A helix that exposes small and branched hydrocarbon side chains, flanked by polar residues and open backbone, poses a double problem: a binder has to cover the greasy surface while also supplying hydrogen bond partners along its edges. Here the helix belonged to a nucleotidyltransferase from Verrucomicrobiae, and the binder was a 124-residue nanobody.

Target sequence: MTTDAAAARMVEALTAVGIPNMLVGSYSRNYYAIPRSTKDVDIVIELPSQVLLAELASRIAPEFVMDAQITYETITGNVRHIIRCPGSAIVVELFILGNDEFQRHRFARRREVRIPALNATINLPTAEDVVIQKLRWGRPKDLDDVLDVLAVQAGKIDHAYIEDWCRRLNILDRYLAVRATVPEI

Starting nanobody: QVQLQESGGGLVQAGGSLKLSCTASGLVDSIIEMGWFRQIARKKREFVASISSSSGSTNYLDSVKGRFIISRDDAKNTLYLQMNSLKPEDTAVYYCAAATRDIEGNRLVLTLYWGQGTQVTVSS

In silico complex, binder last:
């Protein structure tokens, strides 16, 4: 199974169960910047009930196996389920949407897009919300990704919206520093 | 290994109330969450409400929030759905559901059990 096939299969299963979902991480970044290869599939989900998670688990077995160990996303504390494809390096991570104001705002603004490589229609965050999330993480690779998105999306970015959220999240200096390095705005 | 039996469905006029019950039997100690789903004619089964076995935390479909109240009686292993201010669009077959959790090695095993359903009809 390819990483794209795993992503498409997972989105199909989530949608069939009725679990609202949004691809994030590498897939969302790749839509707005120069694509990079990935083995990770990252999905934010709105999960009101463990009954829905049980239905999902039934639909994706035996191709996908859910880890018993629950982990937590460092910035928000959101619950993370790790799902593996046996015999491969592919990892699917489900992040359960919690009460973080930005995370809920980003999810509410998700866009439906057609991704030819997936042969599917999926939900993604906006380019602006990808930038804000990367700035929250703030690792060197995340800041490189911010630079790439700003460069590729030139002129299409609502900078005032990003600045407002960055101010609210106390990361405005980080945004301004990265933006100053963009060759053409 | 978990059996669910619903009761309390029926015919009610718009604006009226009904209380659904669901009794769980079998390996009930493994249940982590119970809930209600409904199937409106010619539509997919949709989530209505849930309650966590451990925390008692509840969740509701937006369109029923404030009108429906989910609750449990742990002594009777019984789940309830109090449905108030009923509307014709609430007409559906209502299903009780229970999720169980087990761990096999390093794998999480979630199993979903369903009741047989109970018809709720809201007349205008």
């Amino acid at each position: 199974m390819t990483t794209d096939a795993a992503a498409a299969r997972m989105v199909e299963a989530l949608t069939a169960v009725g679990i609202p979902n949004m691809l994030v991480g590498s897939y969302s970044r790749n839509y707005y910047a120069i694509p990079r290869s990935t083995k990770d599939v990252d999905i934010v989900i709105e999960l009101p009930s463990q009954v829905l998670l049980a239905e999902l688990a039934s639909r994706i077995a035996p191709e996908f196996v859910m880890d018993a160990q629950i982990t937590y996303e460092t910035i928000t504390g959101n619950v993370r389920h790790i799902i593996r494809c046996p015999g491969s390096a592919i990892v699917v991570e489900l992040f359960i949407l919690g009460n973080d104001e930005f995370q809920r705002h980003r999810f509410a603004r998700r866009r439906e897009v057609r991704i030819p490589a997936l042969n599917a229609t999926i939900n993604l965050p906006t380019a602006e919300d990808v930038v804000i999330q990367k700035l929250r993480w703030g690792r060197p690779k995340d800041l490189d990704d911010v630079l790439d998105v700003l460069a590729v999306q030139a002129g299409k970015i609502d900078h005032a919206y990003i600045e407002d959220w960055c101010r609210r999240l106390n990361i405005l200096d980080r945004y301004l520093a990265v933006r100053a390095t963009v060759p053409e705005i | 290994q978990v059996q669910l039996q619903e009761s309390g469905g029926g015919l009610v006029q718009a604006g009226g109330s009904l209380k659904l019950s669901c009794t769980a039997s079998g390996l009930v100690d493994s249940i982590i969450e119970m809930g209600w789903f409904r199937q409106i004619a010619r539509k997919k089964r949709e989530f209505v409400a849930s309650i966590s076995s451990s925390s008692g935390s509840t969740n509701y479909l937006d369109s029923v929030k404030g009108r429906f109240i989910i609750s449990r009686d742990d002594a009777k292993n019984t789940l309830y759905l109090q449905m108030n201010s009923l509307k014709p669009e609430d007409t559906a077959v209502y299903y009780c559901a229970a999720a169980t959790r087990d761990i096999e090695g390093n794998r999480l095993v979630l199993t979903l059990y369903w009741g047989q359903g109970t018809q709720v009809t809201v007349s205008s």

All structures and effects on binding described here were computed, not measured. Residues are numbered sequentially along each chain, without an antibody numbering scheme.

In the starting model, the binder's Ile32 and Glu33 in CDR1 met target Gln50, with Glu33 also reaching Ser49. Framework residues Phe37 and Phe47 and CDR3 residues Leu110 and Leu112 covered the target helix between Val51 and Ala57. Binder Asn106 and Leu108 paired their backbones with target Ala68 and Met66, respectively. Each round was compared with the best design so far, called the reference, and only improvements were carried forward.

Round 1 introduced L108Y in CDR3, which was predicted to make the nanobody bind far worse. Leucine had rested against target Met66 and shared a backbone hydrogen bond with it. Tyrosine spread across target Met66, Ala68 and Ile70 and bonded to the Ala68 backbone, but the pairing with Met66 disappeared. The larger ring may have gained its contacts by pulling the loop out of place.

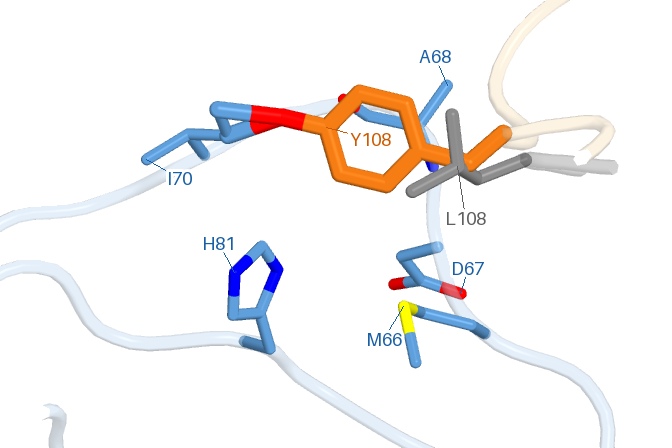
L108Y near target Met66, Ala68 and Ile70, with the old side chain in gray, the new one in orange and target residues in blue. Each close-up shows one of several predicted models, with close polar atoms joined by dashes; only those that persist from model to model count as bonds in the text.

Carrying S50T+L110H in round 2, the nanobody was probably a weaker binder than the reference. In CDR2, Thr50 sat more closely against target Ser49 than serine had. His110 kept leucine's contacts with target Leu53, Ala54 and Ala57, while binder Phe47 lost target Leu52. A polar imidazole plausibly suited that hydrocarbon patch less well, although neither substitution was tested alone.

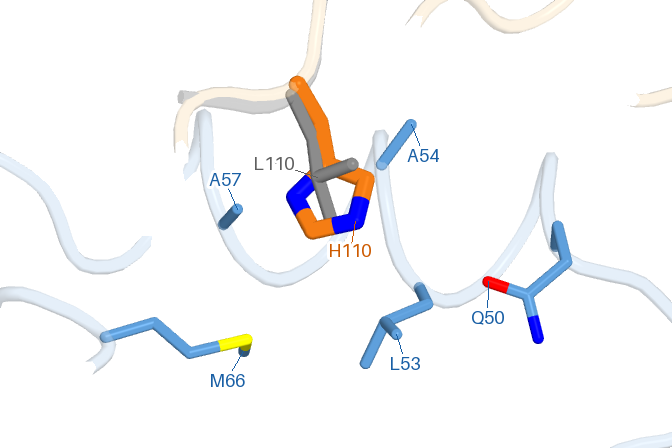
L110H beside target Leu53, Ala54 and Ala57.

For N106G in round 3, the predicted binding outlook was negative. Glycine preserved this CDR3 position's backbone hydrogen bond with target Ala68, and binder Phe47 again lost target Leu52. The local contacts did not explain the result, though glycine may have made a loop that bound through its backbone too flexible.

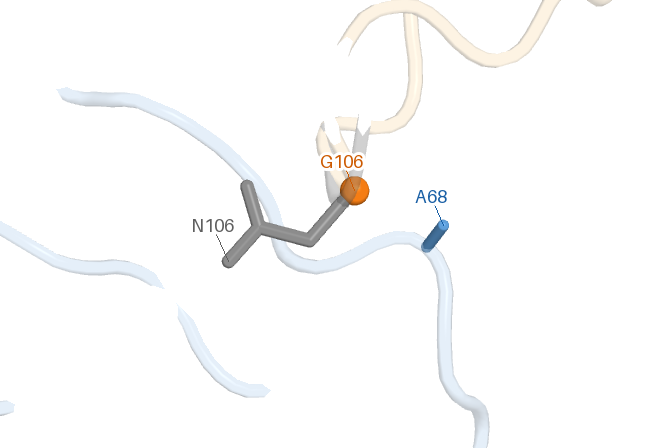
N106G next to target Ala68.

In round 4, the E33D+V109I variant was modelled to engage the target more strongly than the reference did. Asp33 kept glutamate's hydrogen bonds to target Ser49 and the Gln50 backbone, and neither valine nor isoleucine at CDR3 position 109 touched the target consistently. Binder Ala97 gained target Val51, while Phe47 lost Leu52, so that loss was not in itself a sign of a poorer design. The shorter acid may have made the same bonds with less freedom to give up, but its share could not be separated from that of Ile109. Both substitutions were carried forward.

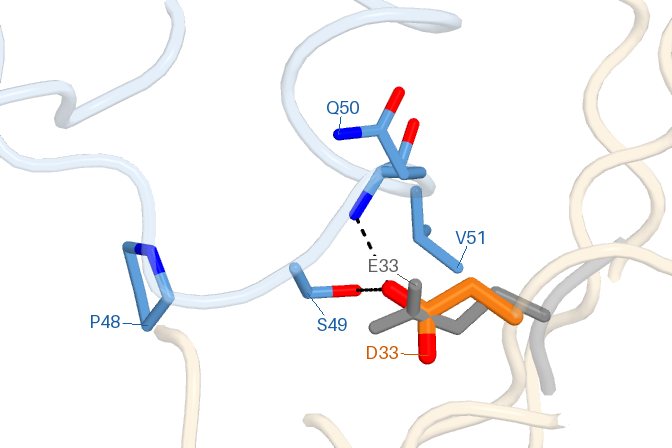
E33D beside target Pro48, Ser49, Gln50 and Val51.

With L112F in round 5, the reference was predicted to be outperformed as a binder. In CDR3, Leu112 had lain against target Val51 and Glu55. Phenylalanine instead covered Leu53 and Ala54, and the nanobody shifted on the target. Framework Phe37 and Arg45 gained target Glu55, and Lys44 reached target Arg59. In exchange, binder Asp33 lost its hydrogen bond to Ser49, and Phe37 and Phe47 left target Leu52 and Pro48, respectively.

In the new pose, binder Leu108 paired its backbone with target Ile70, and Leu110 with target Ala68. The small side chain of target Ala54 probably left room for a broad aromatic ring, although the benefit may have come from the whole rearrangement. L112F joined the reference.

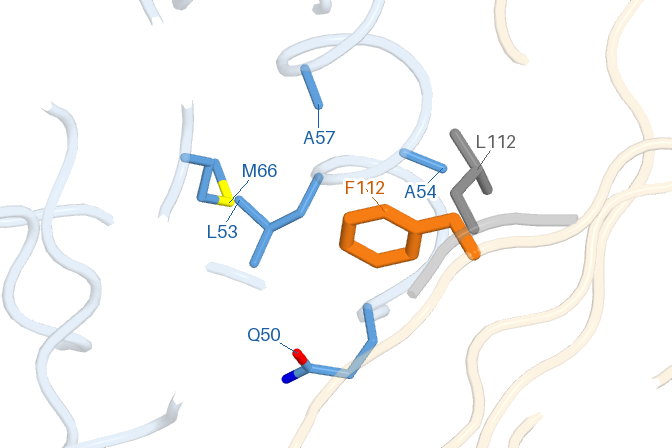
L112F near target Leu53, Ala54, Ala57 and Met66, with the old binder laid onto the new pose.

Round 6 tried I32L+D33N, which made computed binding far worse. Binder Ile32 had leaned on target Gln50, while Asp33 had touched Ser49 and bonded to the Gln50 backbone. The variant could not be placed reliably, so there were no new contacts to read. Either the altered branching at position 32 or the loss of charge at 33 could have unsettled CDR1.

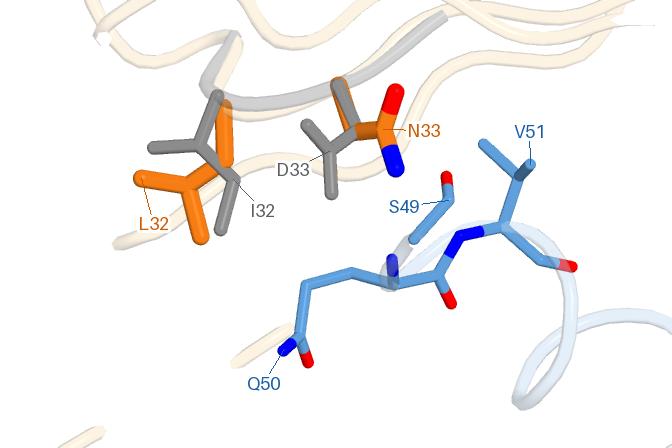
I32L+D33N near target Ser49, Gln50 and Val51, with the variant laid onto the earlier design's pose.

Carrying S50I+I109L in round 7, the nanobody was expected to bind more weakly than the reference. Binder Ser50 had only grazed the target, whereas isoleucine pressed against Pro48, Ser49, Val51 and Leu52. Leu109 kept the contacts with target Ala68 and Gln69 that isoleucine made in this pose. Hydrogen bonds to target Ser49 and Ser58 appeared elsewhere, but binder Ala97 lost Val51. Extra bulk at position 50 may have crowded the start of the helix, which would also fit round 2, but both rounds included another substitution.

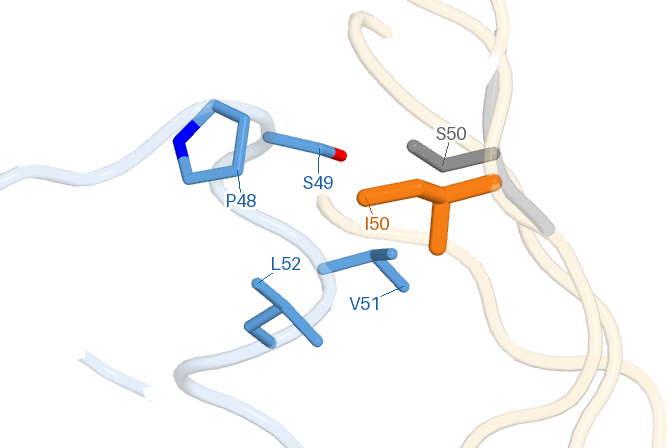
S50I against target Pro48, Ser49, Val51 and Leu52.

For L108F in round 8, the predicted binding outlook was neutral. Phenylalanine retained both the backbone hydrogen bond and the packing with target Ile70, so the ring apparently added little. Elsewhere, binder Phe112 reached target Ala57, and Lys44 came near the similarly charged target Arg59. The reference kept leucine.

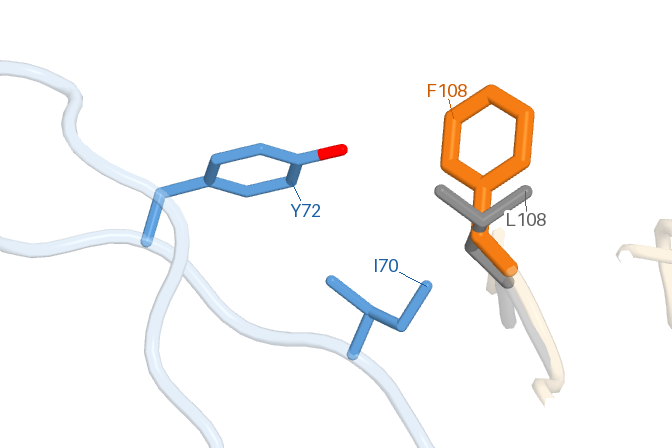
L108F beside target Ile70 and Tyr72.

In round 9, the L108S variant was modelled to engage the target about as strongly as the reference did. Serine gave up the packing against target Ile70 but held the backbone bond. Binder Asn59 gained a hydrogen bond to the target Pro48 backbone, and Phe112 extended to target Ala57 and Met66, which may have compensated. Together with round 8, this suggested that position 108 worked mainly through its backbone in this pose.

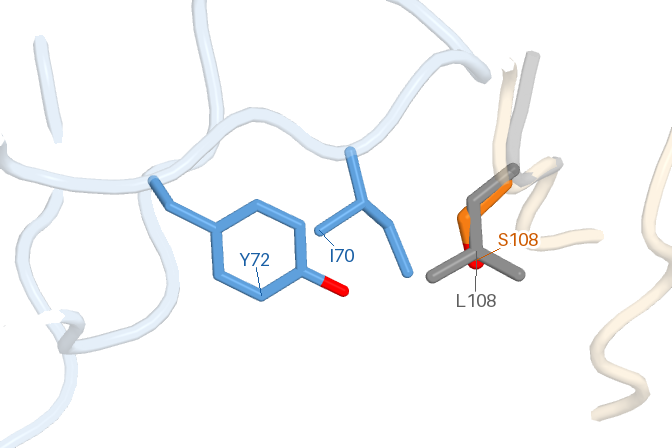
L108S beside target Ile70 and Tyr72.

Against L108V+L110I in round 10, the reference was predicted to remain by far the better binder. Both new residues kept their backbone bonds, to target Ile70 and Ala68, and their packing against Ile70. Val108 also touched target Tyr72. Binder Lys44 approached target Arg59, but it had done so without evident cost in round 8, so the contacts did not account for the large loss. Placing beta-branched residues on both sides of Ile109 might have strained CDR3.

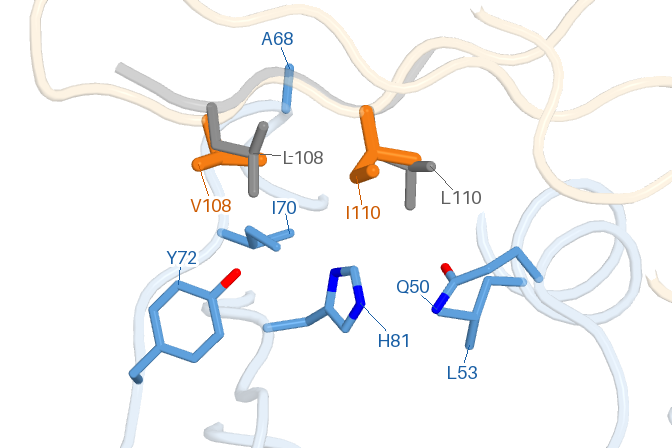
L108V+L110I near target Leu53, Ala68, Ile70 and Tyr72.

Round 11 introduced A98I, which made no appreciable difference to predicted binding. At the base of CDR3, alanine and isoleucine alike only brushed target Val51, although binder Phe37 regained target Leu52. The added hydrocarbon seemed to find little target surface to cover, and it was not retained.

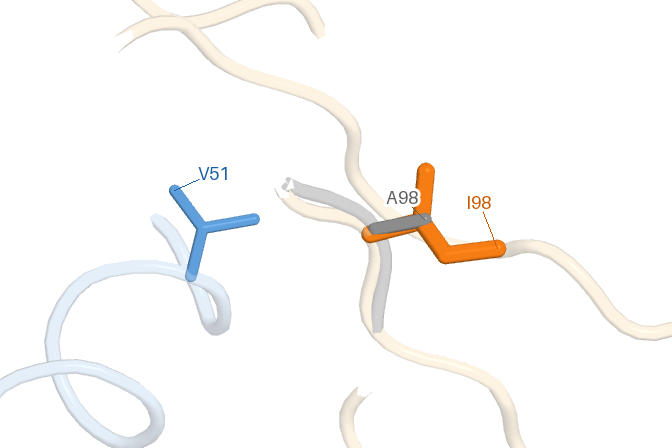
A98I near target Val51.

Carrying D33Y+A99T in round 12, the nanobody was predicted to be a much weaker binder than the reference. Asp33 in CDR1 and Ala99 in CDR3 had both met target Gln50, and no dependable pose emerged once they were enlarged. Crowding around that glutamine was a plausible cause, though this pair could not show which substitution was responsible.

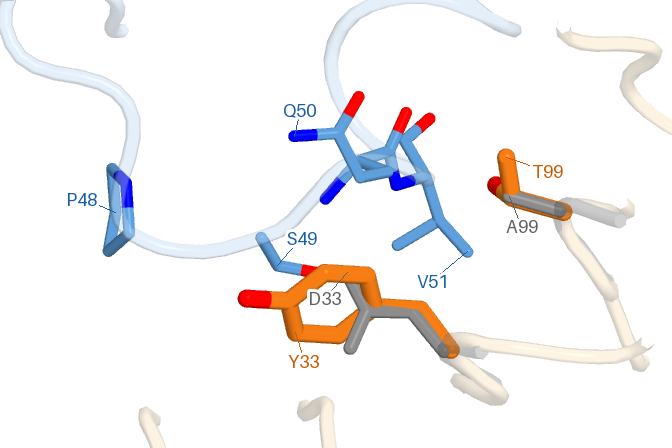
D33Y+A99T near target Ser49, Gln50 and Val51, with the variant laid onto the earlier design's pose.

For T100A+N106G in round 13, the computed binding outlook was neutral. Neither CDR3 position held a lasting contact with the target before or after the change. N106G had been unfavorable in round 3, when its backbone bonded to target Ala68, so the shift in pose had probably relieved it of that role.

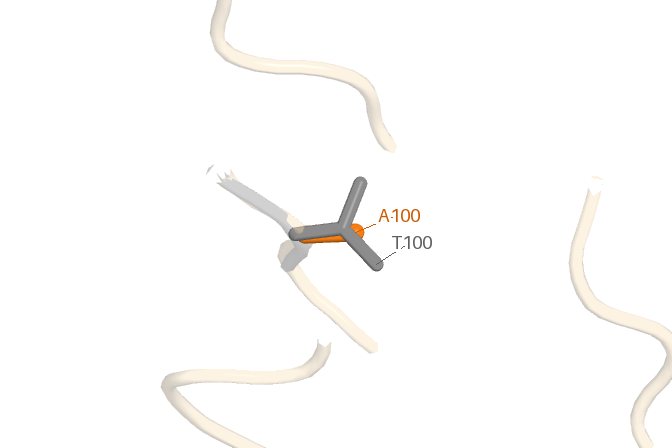
T100A, with no target residue close enough to be drawn.

In round 14, the I103T variant was predicted to engage the target about as well as the reference did. Binder Ile103 had touched target Ala68 in the starting pose but no longer made a stable contact, and neither did threonine. Phe112 picked up target Ala57 and Met66 without evident benefit. This part of CDR3 appeared not to need a hydrophobic side chain.

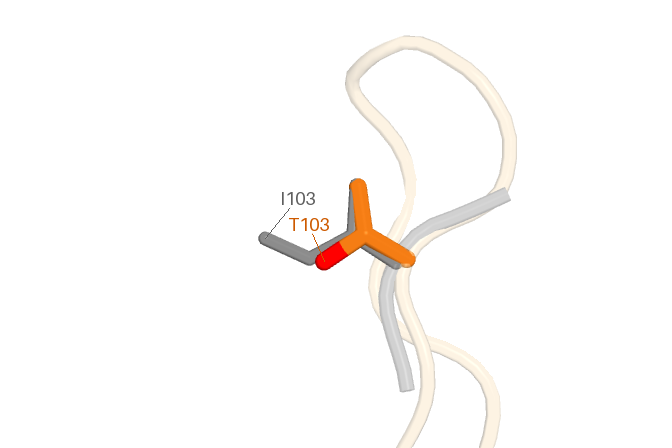
I103T, with no target residue near enough to be shown.

Against A99Y+R101Y in round 15, the reference was expected to be much the better binder. In CDR3, Ala99 had rested on target Gln50 and Arg101 on target Ile70. With two tyrosines, the model gave no trustworthy placement. The jump in size at position 99 was a likely difficulty, but a contribution from position 101 could not be excluded.

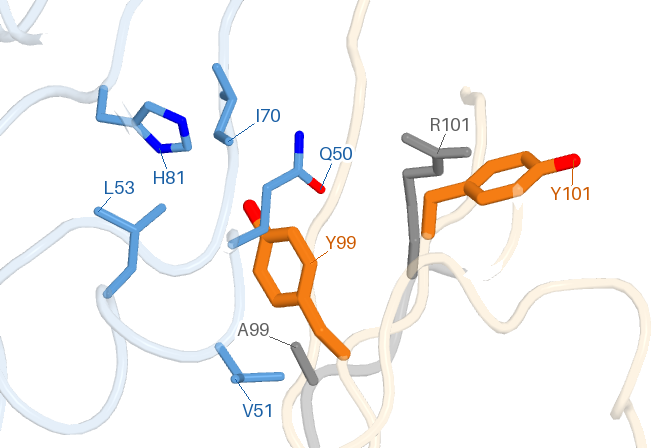
A99Y+R101Y near target Gln50, Val51 and Ile70, with the variant laid onto the earlier design's pose.

Round 16 tried R101Q+I103R, which left predicted binding essentially unchanged. Gln101 lay against target Ile70 as arginine had, Arg103 found no regular partner, and Phe112 again reached target Ala57 and Met66. Position 101 probably used the hydrocarbon stem that both side chains share, with little need for a charge there.

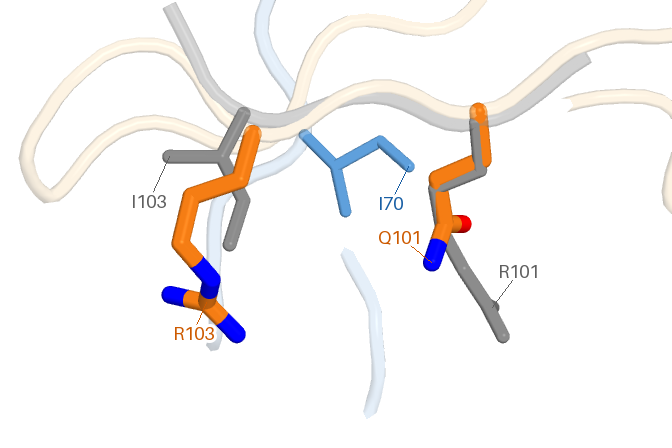
R101Q+I103R with target Ile70.

Carrying D33Y alone in round 17, the nanobody was predicted to be a far weaker binder than the reference. Aspartate had fitted against target Ser49 and Gln50, whereas the tyrosine variant had no reliable pose. This substitution was therefore enough to produce a loss like that of round 12, leaving the effect of A99T unknown. The ring probably could not occupy the space of a short carboxylate or reproduce its bonding.

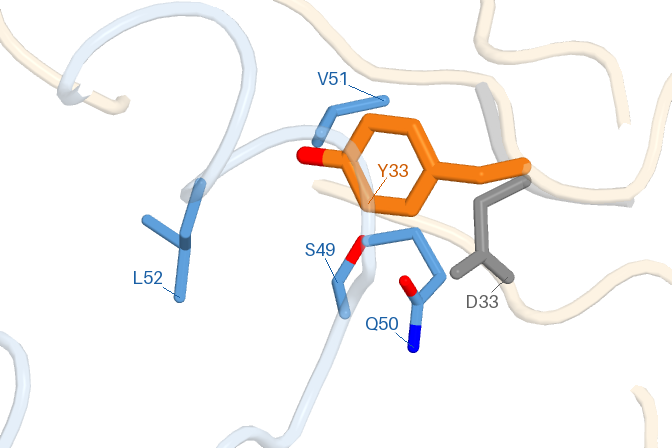
D33Y near target Ser49, Gln50, Val51 and Leu52, with the variant laid onto the earlier design's pose.

For D33S in round 18, the predicted binding outlook was negative. Serine formed a hydrogen bond to target Ser49 but lost aspartate's packing and its bond to the Gln50 backbone. Binder Ala97 also lost target Val51, while Phe112 gained Ala57 and Met66. Small size alone was not enough. Target Gln50 began the helix, where exposed backbone amides typically welcome a carboxylate, which may explain the preference for an acid.

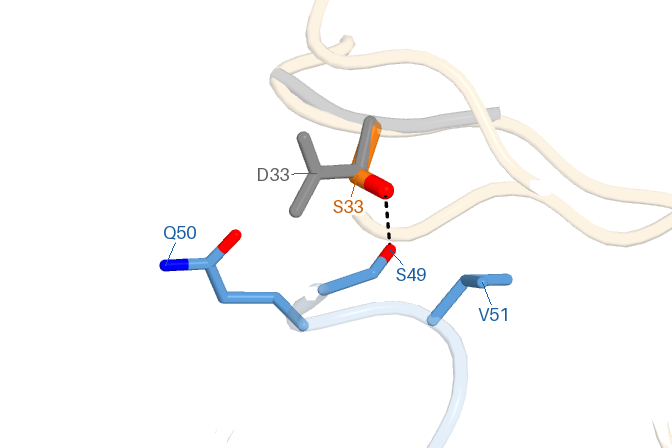
D33S beside target Ser49, Gln50 and Val51.

The best design overall was the one from round 5, carrying E33D+V109I+L112F. It was predicted to bind better than the starting nanobody, and its interface was modelled with confidence.

Final nanobody: QVQLQESGGGLVQAGGSLKLSCTASGLVDSIIDMGWFRQIARKKREFVASISSSSGSTNYLDSVKGRFIISRDDAKNTLYLQMNSLKPEDTAVYYCAAATRDIEGNRLILTFYWGQGTQVTVSS

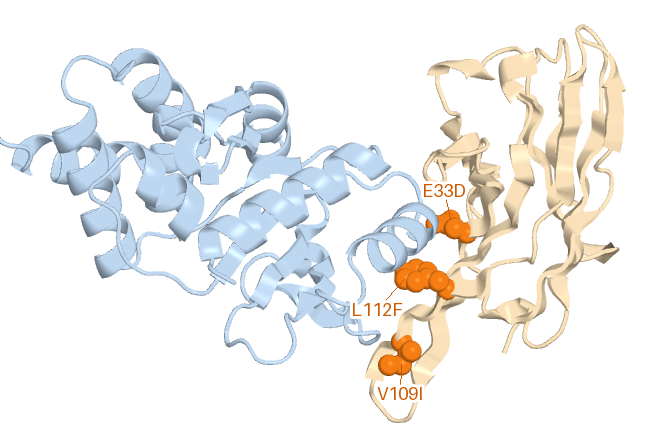
The whole final complex, with the target in pale blue, the binder in pale orange and the side chains of E33D+V109I+L112F as orange spheres.

The predictions favored an acid at binder position 33, facing target Ser49 and the Gln50 backbone, with aspartate in the best design. They also favored phenylalanine at position 112 over target Leu53 and Ala54, the only improvement traced to a single substitution. The framework completed the cover of the helix through the aromatic Phe37, Phe47 and Trp114, and through a salt bridge from Arg45 to target Glu55. Alongside the helix, binder positions 108 and 110 paired their backbones with target Ile70 and Ala68. Leucine served at both, and in this pose position 108 also accepted phenylalanine or serine. The changes tried at binder positions 98, 100, 103 and 106 made little difference in the same pose.

The predictions argued against tyrosine or serine at binder position 33 and, in the starting pose, against tyrosine at 108 or glycine at 106. On the less certain evidence of paired substitutions, they also disfavored enlarging binder Ser50 or Ala99, replacing Leu110, and I32L+D33N. Added contacts alone were a poor guide to predicted binding, and a position's tolerance in one pose did not reliably carry over to another.